# Changing a minibinder against bacterial peptide deformylase

Target, bacterial peptide deformylase: MKIVYYPHPSLRHAAKPLTHIDAEVRKQAEQMLELMYAHKGLGLAAPQVALPYRLLVMNFAGDPNQKDKECVAINPQLIEKKGGMIDASEGCLSFPDLYQKVRRAKTVVVRAYDLNGQLYEMTASDLPARLWQHEIDHLDGILYIDKMGPLGKIAARGMLKEFEQKYRRAQEKGDIATDADIERILQELEAKA

Starting binder, 63 residues: MVLPNGDYYIREARTLTPAQFLEYYPVVMRLLSALDGADDRTARRVRRWFRRRRRRVLRRLAR

Modelled complex:
């Protein structure tokens, strides 16, 4: 399992709900947590590992030793946004070293299933709320770069071009599949969900 | 998601007016407080820098 980088097609592919939680889903969630912690992330979405599923992994403290802050979310739903909008800088593991101010709701109410198939509801504020909104956007093919203002877009232009060039060069070398092959693989994976 | 490194927050804060900094201060402090108890020296360093700057800004405005 590897993190995919912008502009990999999986990042724009709308994720499908999971209809069952089996041993493969449990294994994929564990591998995603390991990748998240290895890259010092607070959260990772299945599209970021080329899986077209509505599956998130998070740690609200960013600390593998604080298991009470660890969270797996299957088929998450954002029920409510409240407390106004807050601008703060965030990054994404699919965009190394790119940080942008993004406006997010201060408080959210989220509903999701855990790995045991148990429904839970969480009210979150500040960093946990920002994290939930960032990761749920991934499941809809929405990236934080879509939420930049005009000045942010100008400031990020060089790095985004560099990500695109690196990605296309890797495809030319055969290190990454063509976009068409990636899209076909994603469709095959969806059929198994 | 990942948070910016500590130098990023400090550079960002240096671009702000005193009034803008005072508005941003509680936002950054609340975000980084979620990392309390982790072995993350960067978050502690950034919060310390922000506290020192807030004290300086408030002293200047009190004159």
């Amino acid at each position: 399992m590897k993190i995919v980088y912008y502009p990999h097609p999986s990042l724009r592919h709308a994720a499908k709900p999971l209809t069952h939680i089996d041993a493969e889903v449990r294994k994929q969630a564990e591998q995603m947590l390991e990748l998240m912690y290895a890259h010092k992330g607070l959260g990772l979405a299945a599209p970021q590992v080329a899986l077209p599923y509505r599956l998130l992994v998070m740690n609200f403290a960013g600390d593998p030793n604080q298991k009470d802050k660890e969270c797996v979310a299957i088929n998450p739903q954002l029920i409510e946004k409240k407390g106004g909008m807050i601008d703060a800088s965030e990054g994404c593991l699919s965009f190394p070293d790119l940080y942008q101010k993004v406006r997010r709701a201060k408080t959210v109410v989220v509903r999701a299933y855990d790995l045991n198939g148990q429904l839970y509801e969480m009210t979150a504020s500040d960093l946990p709320a920002r994290l939930w909104q960032h990761e749920i956007d991934h499941l809809d093919g929405i990236l934080y770069i879509d939420k930049m203002g005009p000045l942010g877009k100008i400031a990020a232009r060089g790095m985004l071009k560099e990500f695109e060039q690196k990605y296309r060069r890797a495809q030319e070398k055969g290190d990454i599949a063509t976009d068409a092959d990636i899209e076909r693989i994603l469709q095959e994976l969806e059929a198994k969900a | 998601m990942v948070l910016p490194n500590g130098d990023y927050y400090i550079r960002e804060a240096r671009t702000l007016t005193p009034a803008q900094f005072l508005e941003y201060y509680p936002v950054v402090m609340r975000l980084l407080s979620a990392l309390d108890g982790a072995d993350d020296r960067t978050a502690r360093r950034v919060r310390r820098w922000f506290r020192r700057r807030r004290r300086r800004v408030l002293r200047r405005l009190a004159r």

The binder's N-terminal loop lies among target residues L42, G43, E90 to L93 and the helix bearing H134 and E135. Binder helix 1 runs beside the target strand containing S89, while helix 2 reaches from the target's I86 past L127 toward its A61 to D63 loop.

Every structure here, and every gain, loss or tie, is a computational estimate rather than a measurement. Each candidate is built on and compared with the working design, the best one so far.

## Candidate 1: V27E and A34L

In binder helix 2, V27 touches target I86 and A34 touches target L127. The thing to know about this pair is that it greatly weakens the predicted interaction.

L34 still meets L127, but E27 finds no stable partner, and binder E12 loses its hydrogen bond to target S89. A charge beside hydrophobic I86 is a plausible cost, though neither change is tested alone. Both are dropped.

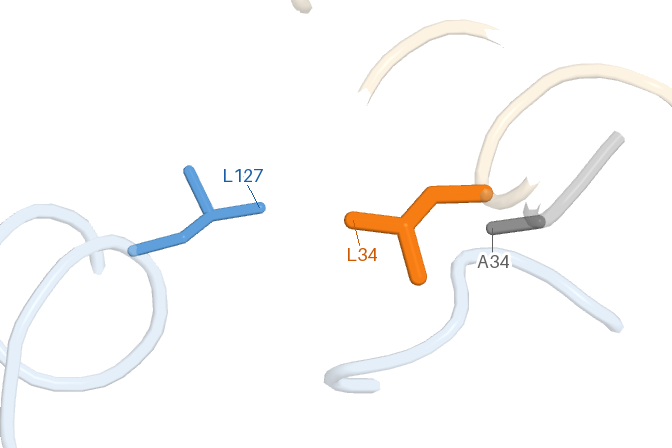
A34L beside target L127, with the old binder overlaid on the new pose; old side chains are gray, new ones orange and target residues blue. Throughout, dashed lines are the polar contacts of just the one model drawn; a bond that most other predictions lack is treated as absent in the text.

## Candidate 2: M1Y and A38K

Binder M1 nestles among target E90, R130, L131 and H134, while its backbone hydrogen-bonds to L42, G43 and E135. Binder A38, in helix 2, touches target D63. The variant's modelled interaction loses a great deal of strength against the working design.

No reliable binding arrangement emerges. A rigid tyrosine may not fit where flexible methionine does, but the lysine could also be responsible. Neither stays.

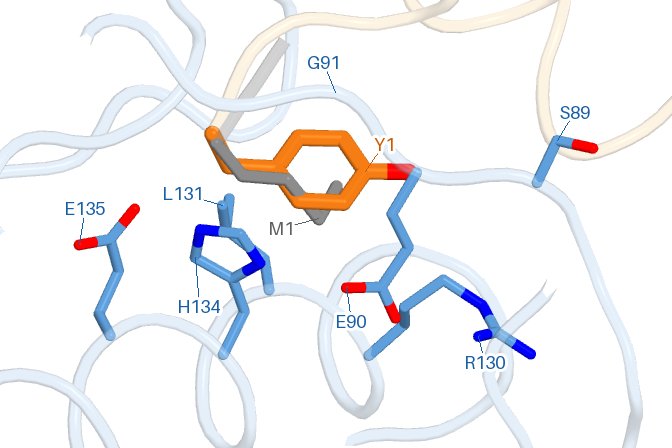
M1Y with target S89 to G91, R130, L131, H134 and E135.

## Candidate 3: E23D

Binder E23, in helix 2, has no lasting contact with the target. Shortening it to aspartate makes for a better predicted binder.

D23 has no lasting contact either, and binder E12 moves off target K101, so the contacts do not explain the gain. E23D joins the working design.

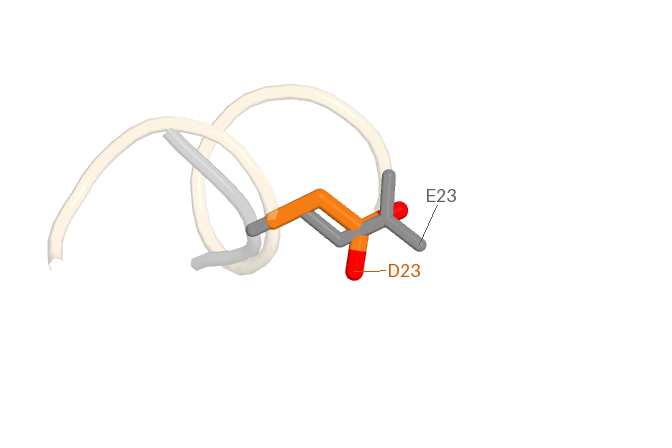
E23D, with no target residue near enough to draw.

## Candidate 4: V27L

Binder V27 rests against target I86. With leucine there, the candidate is predicted to underperform the working design by a wide margin.

Its placement on the target is uncertain. Leucine is still hydrophobic but reaches farther, which these surroundings may not accommodate. V27 stays.

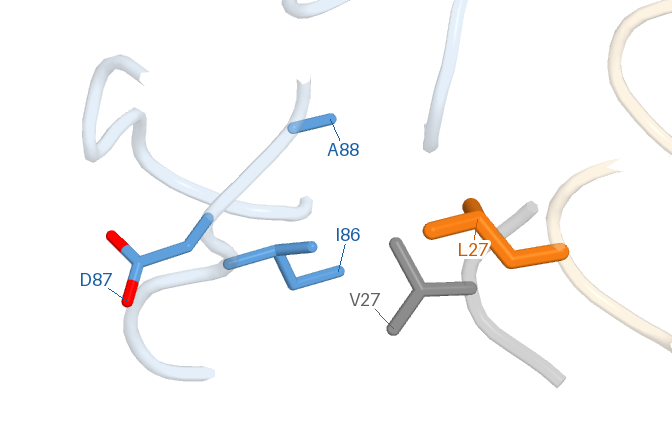
V27L near target I86, D87 and A88.

## Candidate 5: V27L and A38Q

Binder V27 contacts target I86, while A38 has no regular partner in the working design. The binder with both changes is a much weaker hit in the computation.

Again there is no trustworthy pose. V27L alone already does this, so we learn little about glutamine at 38. The pair is discarded.

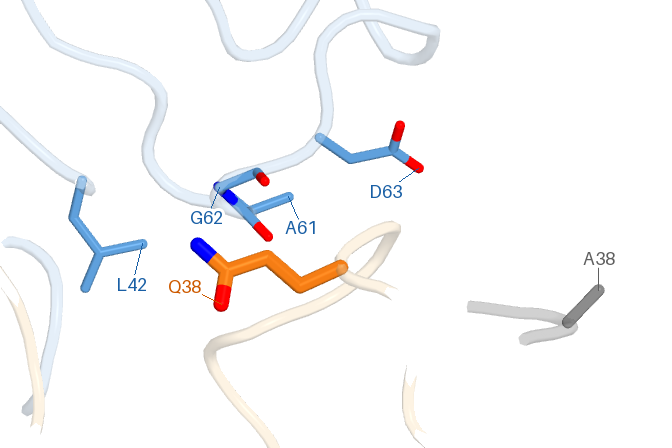
A38Q near target L42, A61, G62 and D63, with the variant overlaid on the earlier design's pose.

## Candidate 6: V27L and R30Q

Binder V27 touches target I86. One helical turn along, R30 leans on target D126 but also sits near the like-charged K106. Set against the working design, this variant is a stronger predicted binder.

L27 now spans target I86, D126 and L127, and Q30 lies against L127 and hydrogen-bonds to its backbone. In helix 1, binder Y9 gains a hydrogen bond to the target's S89 backbone, while binder L3 and A34 leave L127.

Since V27L alone fares badly, R30Q is what makes it workable here, perhaps by freeing space and removing repulsion. R30Q is never tested with valine at 27. Both changes carry forward.

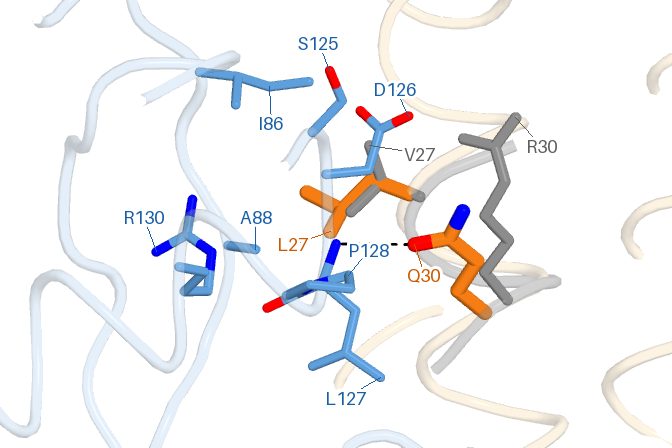
V27L and R30Q with target I86, A88, S125 to P128 and R130, the old binder overlaid on the new pose.

## Candidate 7: D23E

Binder D23 now just grazes target I86 and K106. Restoring glutamate leaves the predicted interaction about where it was.

E23 forms a salt bridge with K106, and binder Y24 reaches I86. An exposed ion pair may gain little over contact with water. D23 is retained.

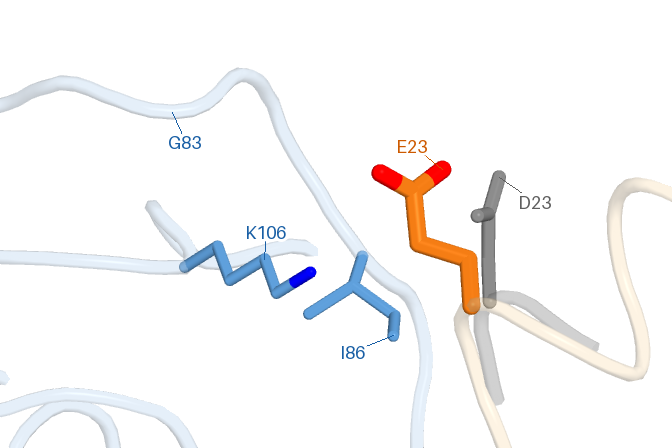
D23E with target G83, I86 and K106.

## Candidate 8: A38Q

Binder A38 only brushes target K40. The A38Q variant's computed interaction gains strength over the working design.

Q38 settles against target K40 and G62 and hydrogen-bonds to the backbone of both, and binder D23 picks up a salt bridge with target K106. Glutamine seems to have the reach and polar tip to link these target loops. A38Q is kept.

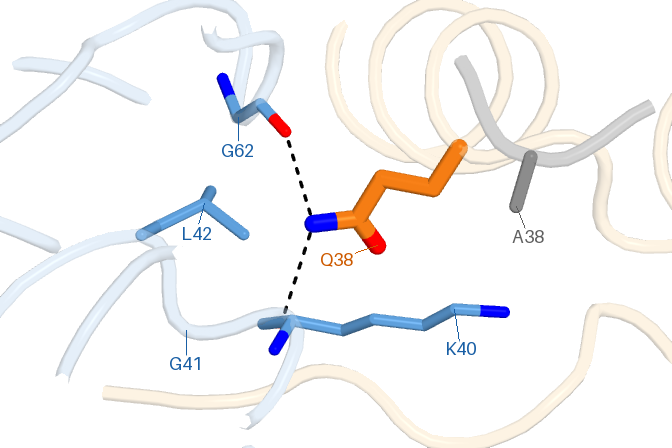
A38Q with target K40, G41, L42 and G62.

## Candidate 9: Q30Y

Binder Q30 touches target L127 and hydrogen-bonds to its backbone. Tyrosine here makes for a worse predicted binder.

Y30 covers target L127 and P128 but loses the hydrogen bond, which the added surface apparently cannot replace. Q30 stays.

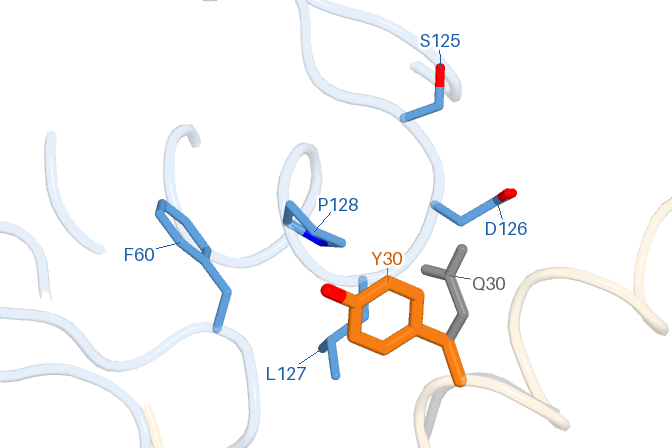
Q30Y with target F60 and S125 to P128.

## Candidate 10: Y24F

Binder Y24, in helix 2, sits against target I86. Without its hydroxyl, the candidate roughly matches the working design in the prediction.

F24 contacts target A88 instead, while the D23 salt bridge and some of Q38's contact with target G62 disappear. The hydroxyl looks dispensable, but with no gain, Y24 remains.

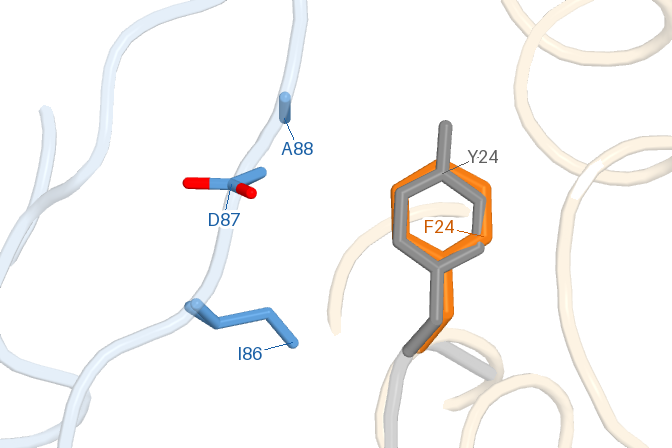
Y24F with target I86, D87 and A88.

## Candidate 11: E12Y

Binder E12, in helix 1, touches target A88, S89 and K101, hydrogen-bonding to both the side chain and backbone of S89. With E12Y, the binder is predicted to be a far weaker hit.

The model cannot place it with confidence. A bulky ring probably cannot reproduce the carboxylate's hold on S89. E12 stays.

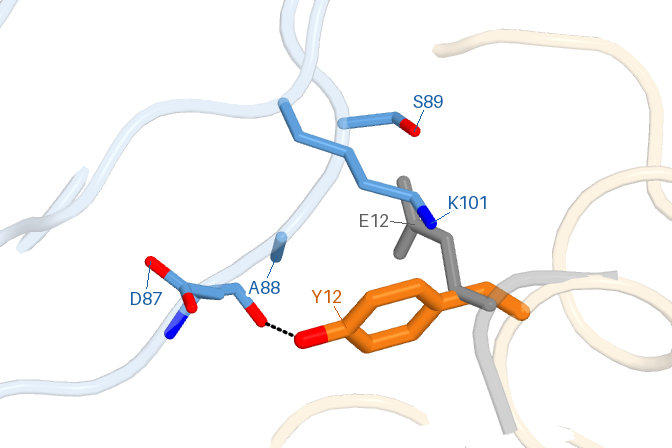
E12Y with target D87, A88, S89 and K101.

## Candidate 12: Y24W and Q38S

Binder Y24 contacts target I86, and Q38 links the target's K40 and G62 backbones. This variant is expected to bind more weakly than the working design.

W24 keeps I86 and adds a hydrogen bond to the target's D87 backbone, but S38 makes no consistent contact. Serine's short reach is the likelier cause, though the changes are not separated. Both are dropped.

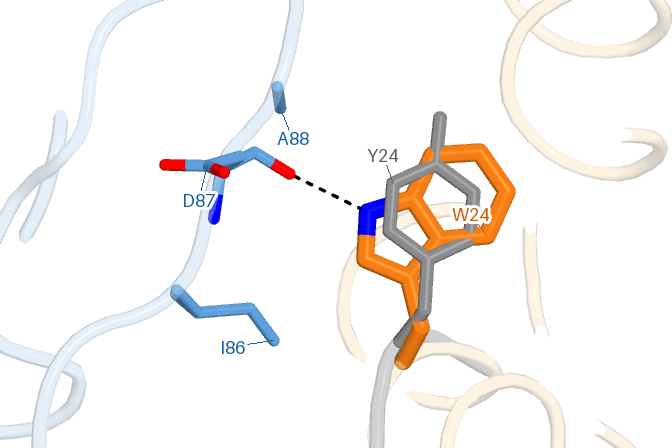
Y24W with target I86, D87 and A88.

## Candidate 13: Q38N

Binder Q38 hydrogen-bonds to target K40 and G62. Asparagine, the same amide on a shorter chain, weakens the predicted interaction.

N38 only skims K40, and the D23 salt bridge also goes. The amide presumably falls short of the target backbone. Q38 stays.

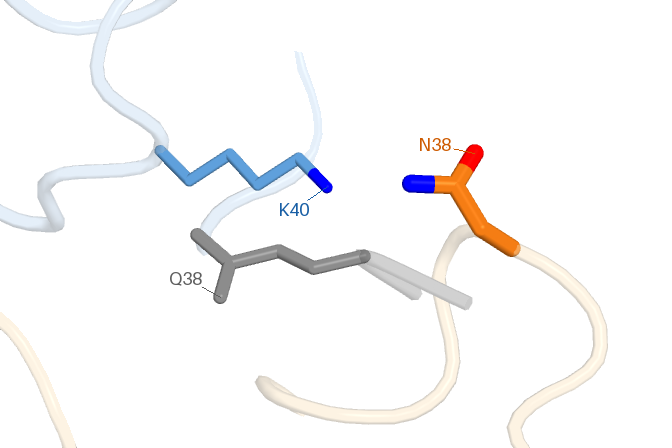
Q38N beside target K40, with the old binder overlaid on the new pose.

## Candidate 14: D23E

Binder D23 now has a salt bridge with target K106. With glutamate, the modelled interaction keeps roughly the working design's strength.

E23 makes only glancing contact with target I86 and K106. Gaining this bridge made no clear difference earlier, and neither does losing it, which suggests it contributes little. D23 remains.

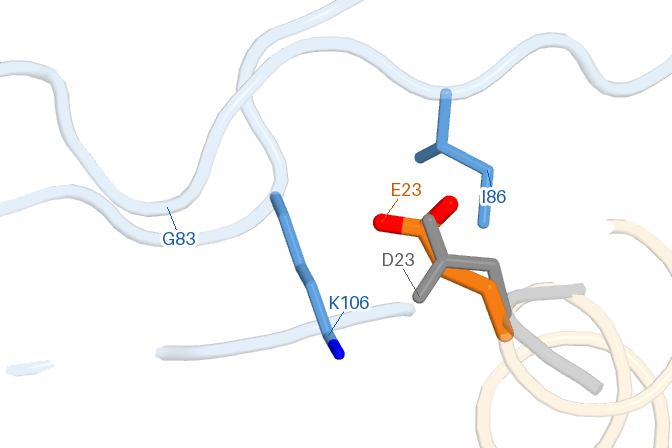
D23E with target G83, I86 and K106.

## Candidate 15: Q38W

Binder Q38 sits between target K40 and G62, bonded to both backbones. Tryptophan makes for a worse predicted binder.

W38 spreads over target Y37, K40, G62 and P64 and keeps a hydrogen bond to G62, but loses the one to K40. Linking the loops appears to matter more than covering them. Q38 is retained.

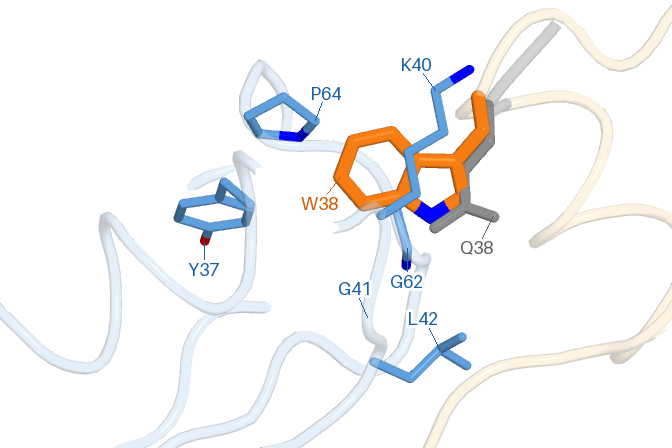
Q38W with target Y37, K40, G41, L42, G62 and P64.

## What this target wants from a binder

The best design overall is candidate 8, carrying E23D, V27L, R30Q and A38Q. It is predicted to bind far better than the start, with a confidently modelled interface.

Final binder: MVLPNGDYYIREARTLTPAQFLDYYPLVMQLLSALDGQDDRTARRVRRWFRRRRRRVLRRLAR

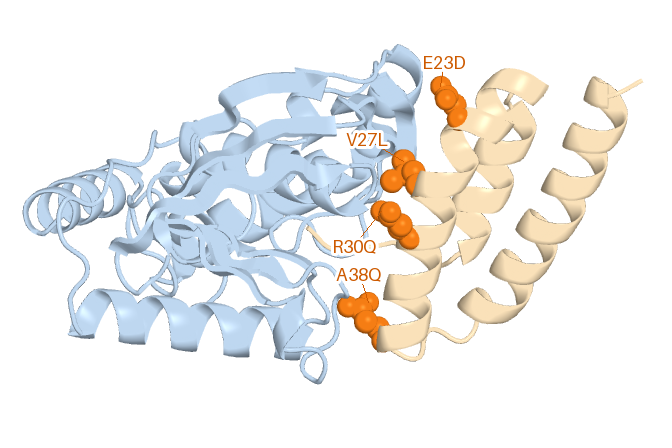
The final complex, with the target pale blue, the binder pale orange and side chains that differ from the start as orange spheres.

The predictions favor keeping the binder's N-terminal loop, where M1 and V2 pair with the target backbone, although M1 is only changed alongside another residue. In helix 1, they favor glutamate at 12, hydrogen-bonded to target S89.

In helix 2, they favor leucine at 27 against target I86 and L127, provided glutamine at 30 accompanies it and bonds to the L127 backbone. Binder L31 adds hydrophobic contact there. Position 38 does best with glutamine, long and polar enough to link target K40 and G62. In the later designs, position 23 accepts either acid, and 24 accepts tyrosine or phenylalanine.

The predictions disfavor L27 alongside R30, shorter side chains at 38, and aromatic rings in place of the hydrogen-bonding residues at 12, 30 and 38.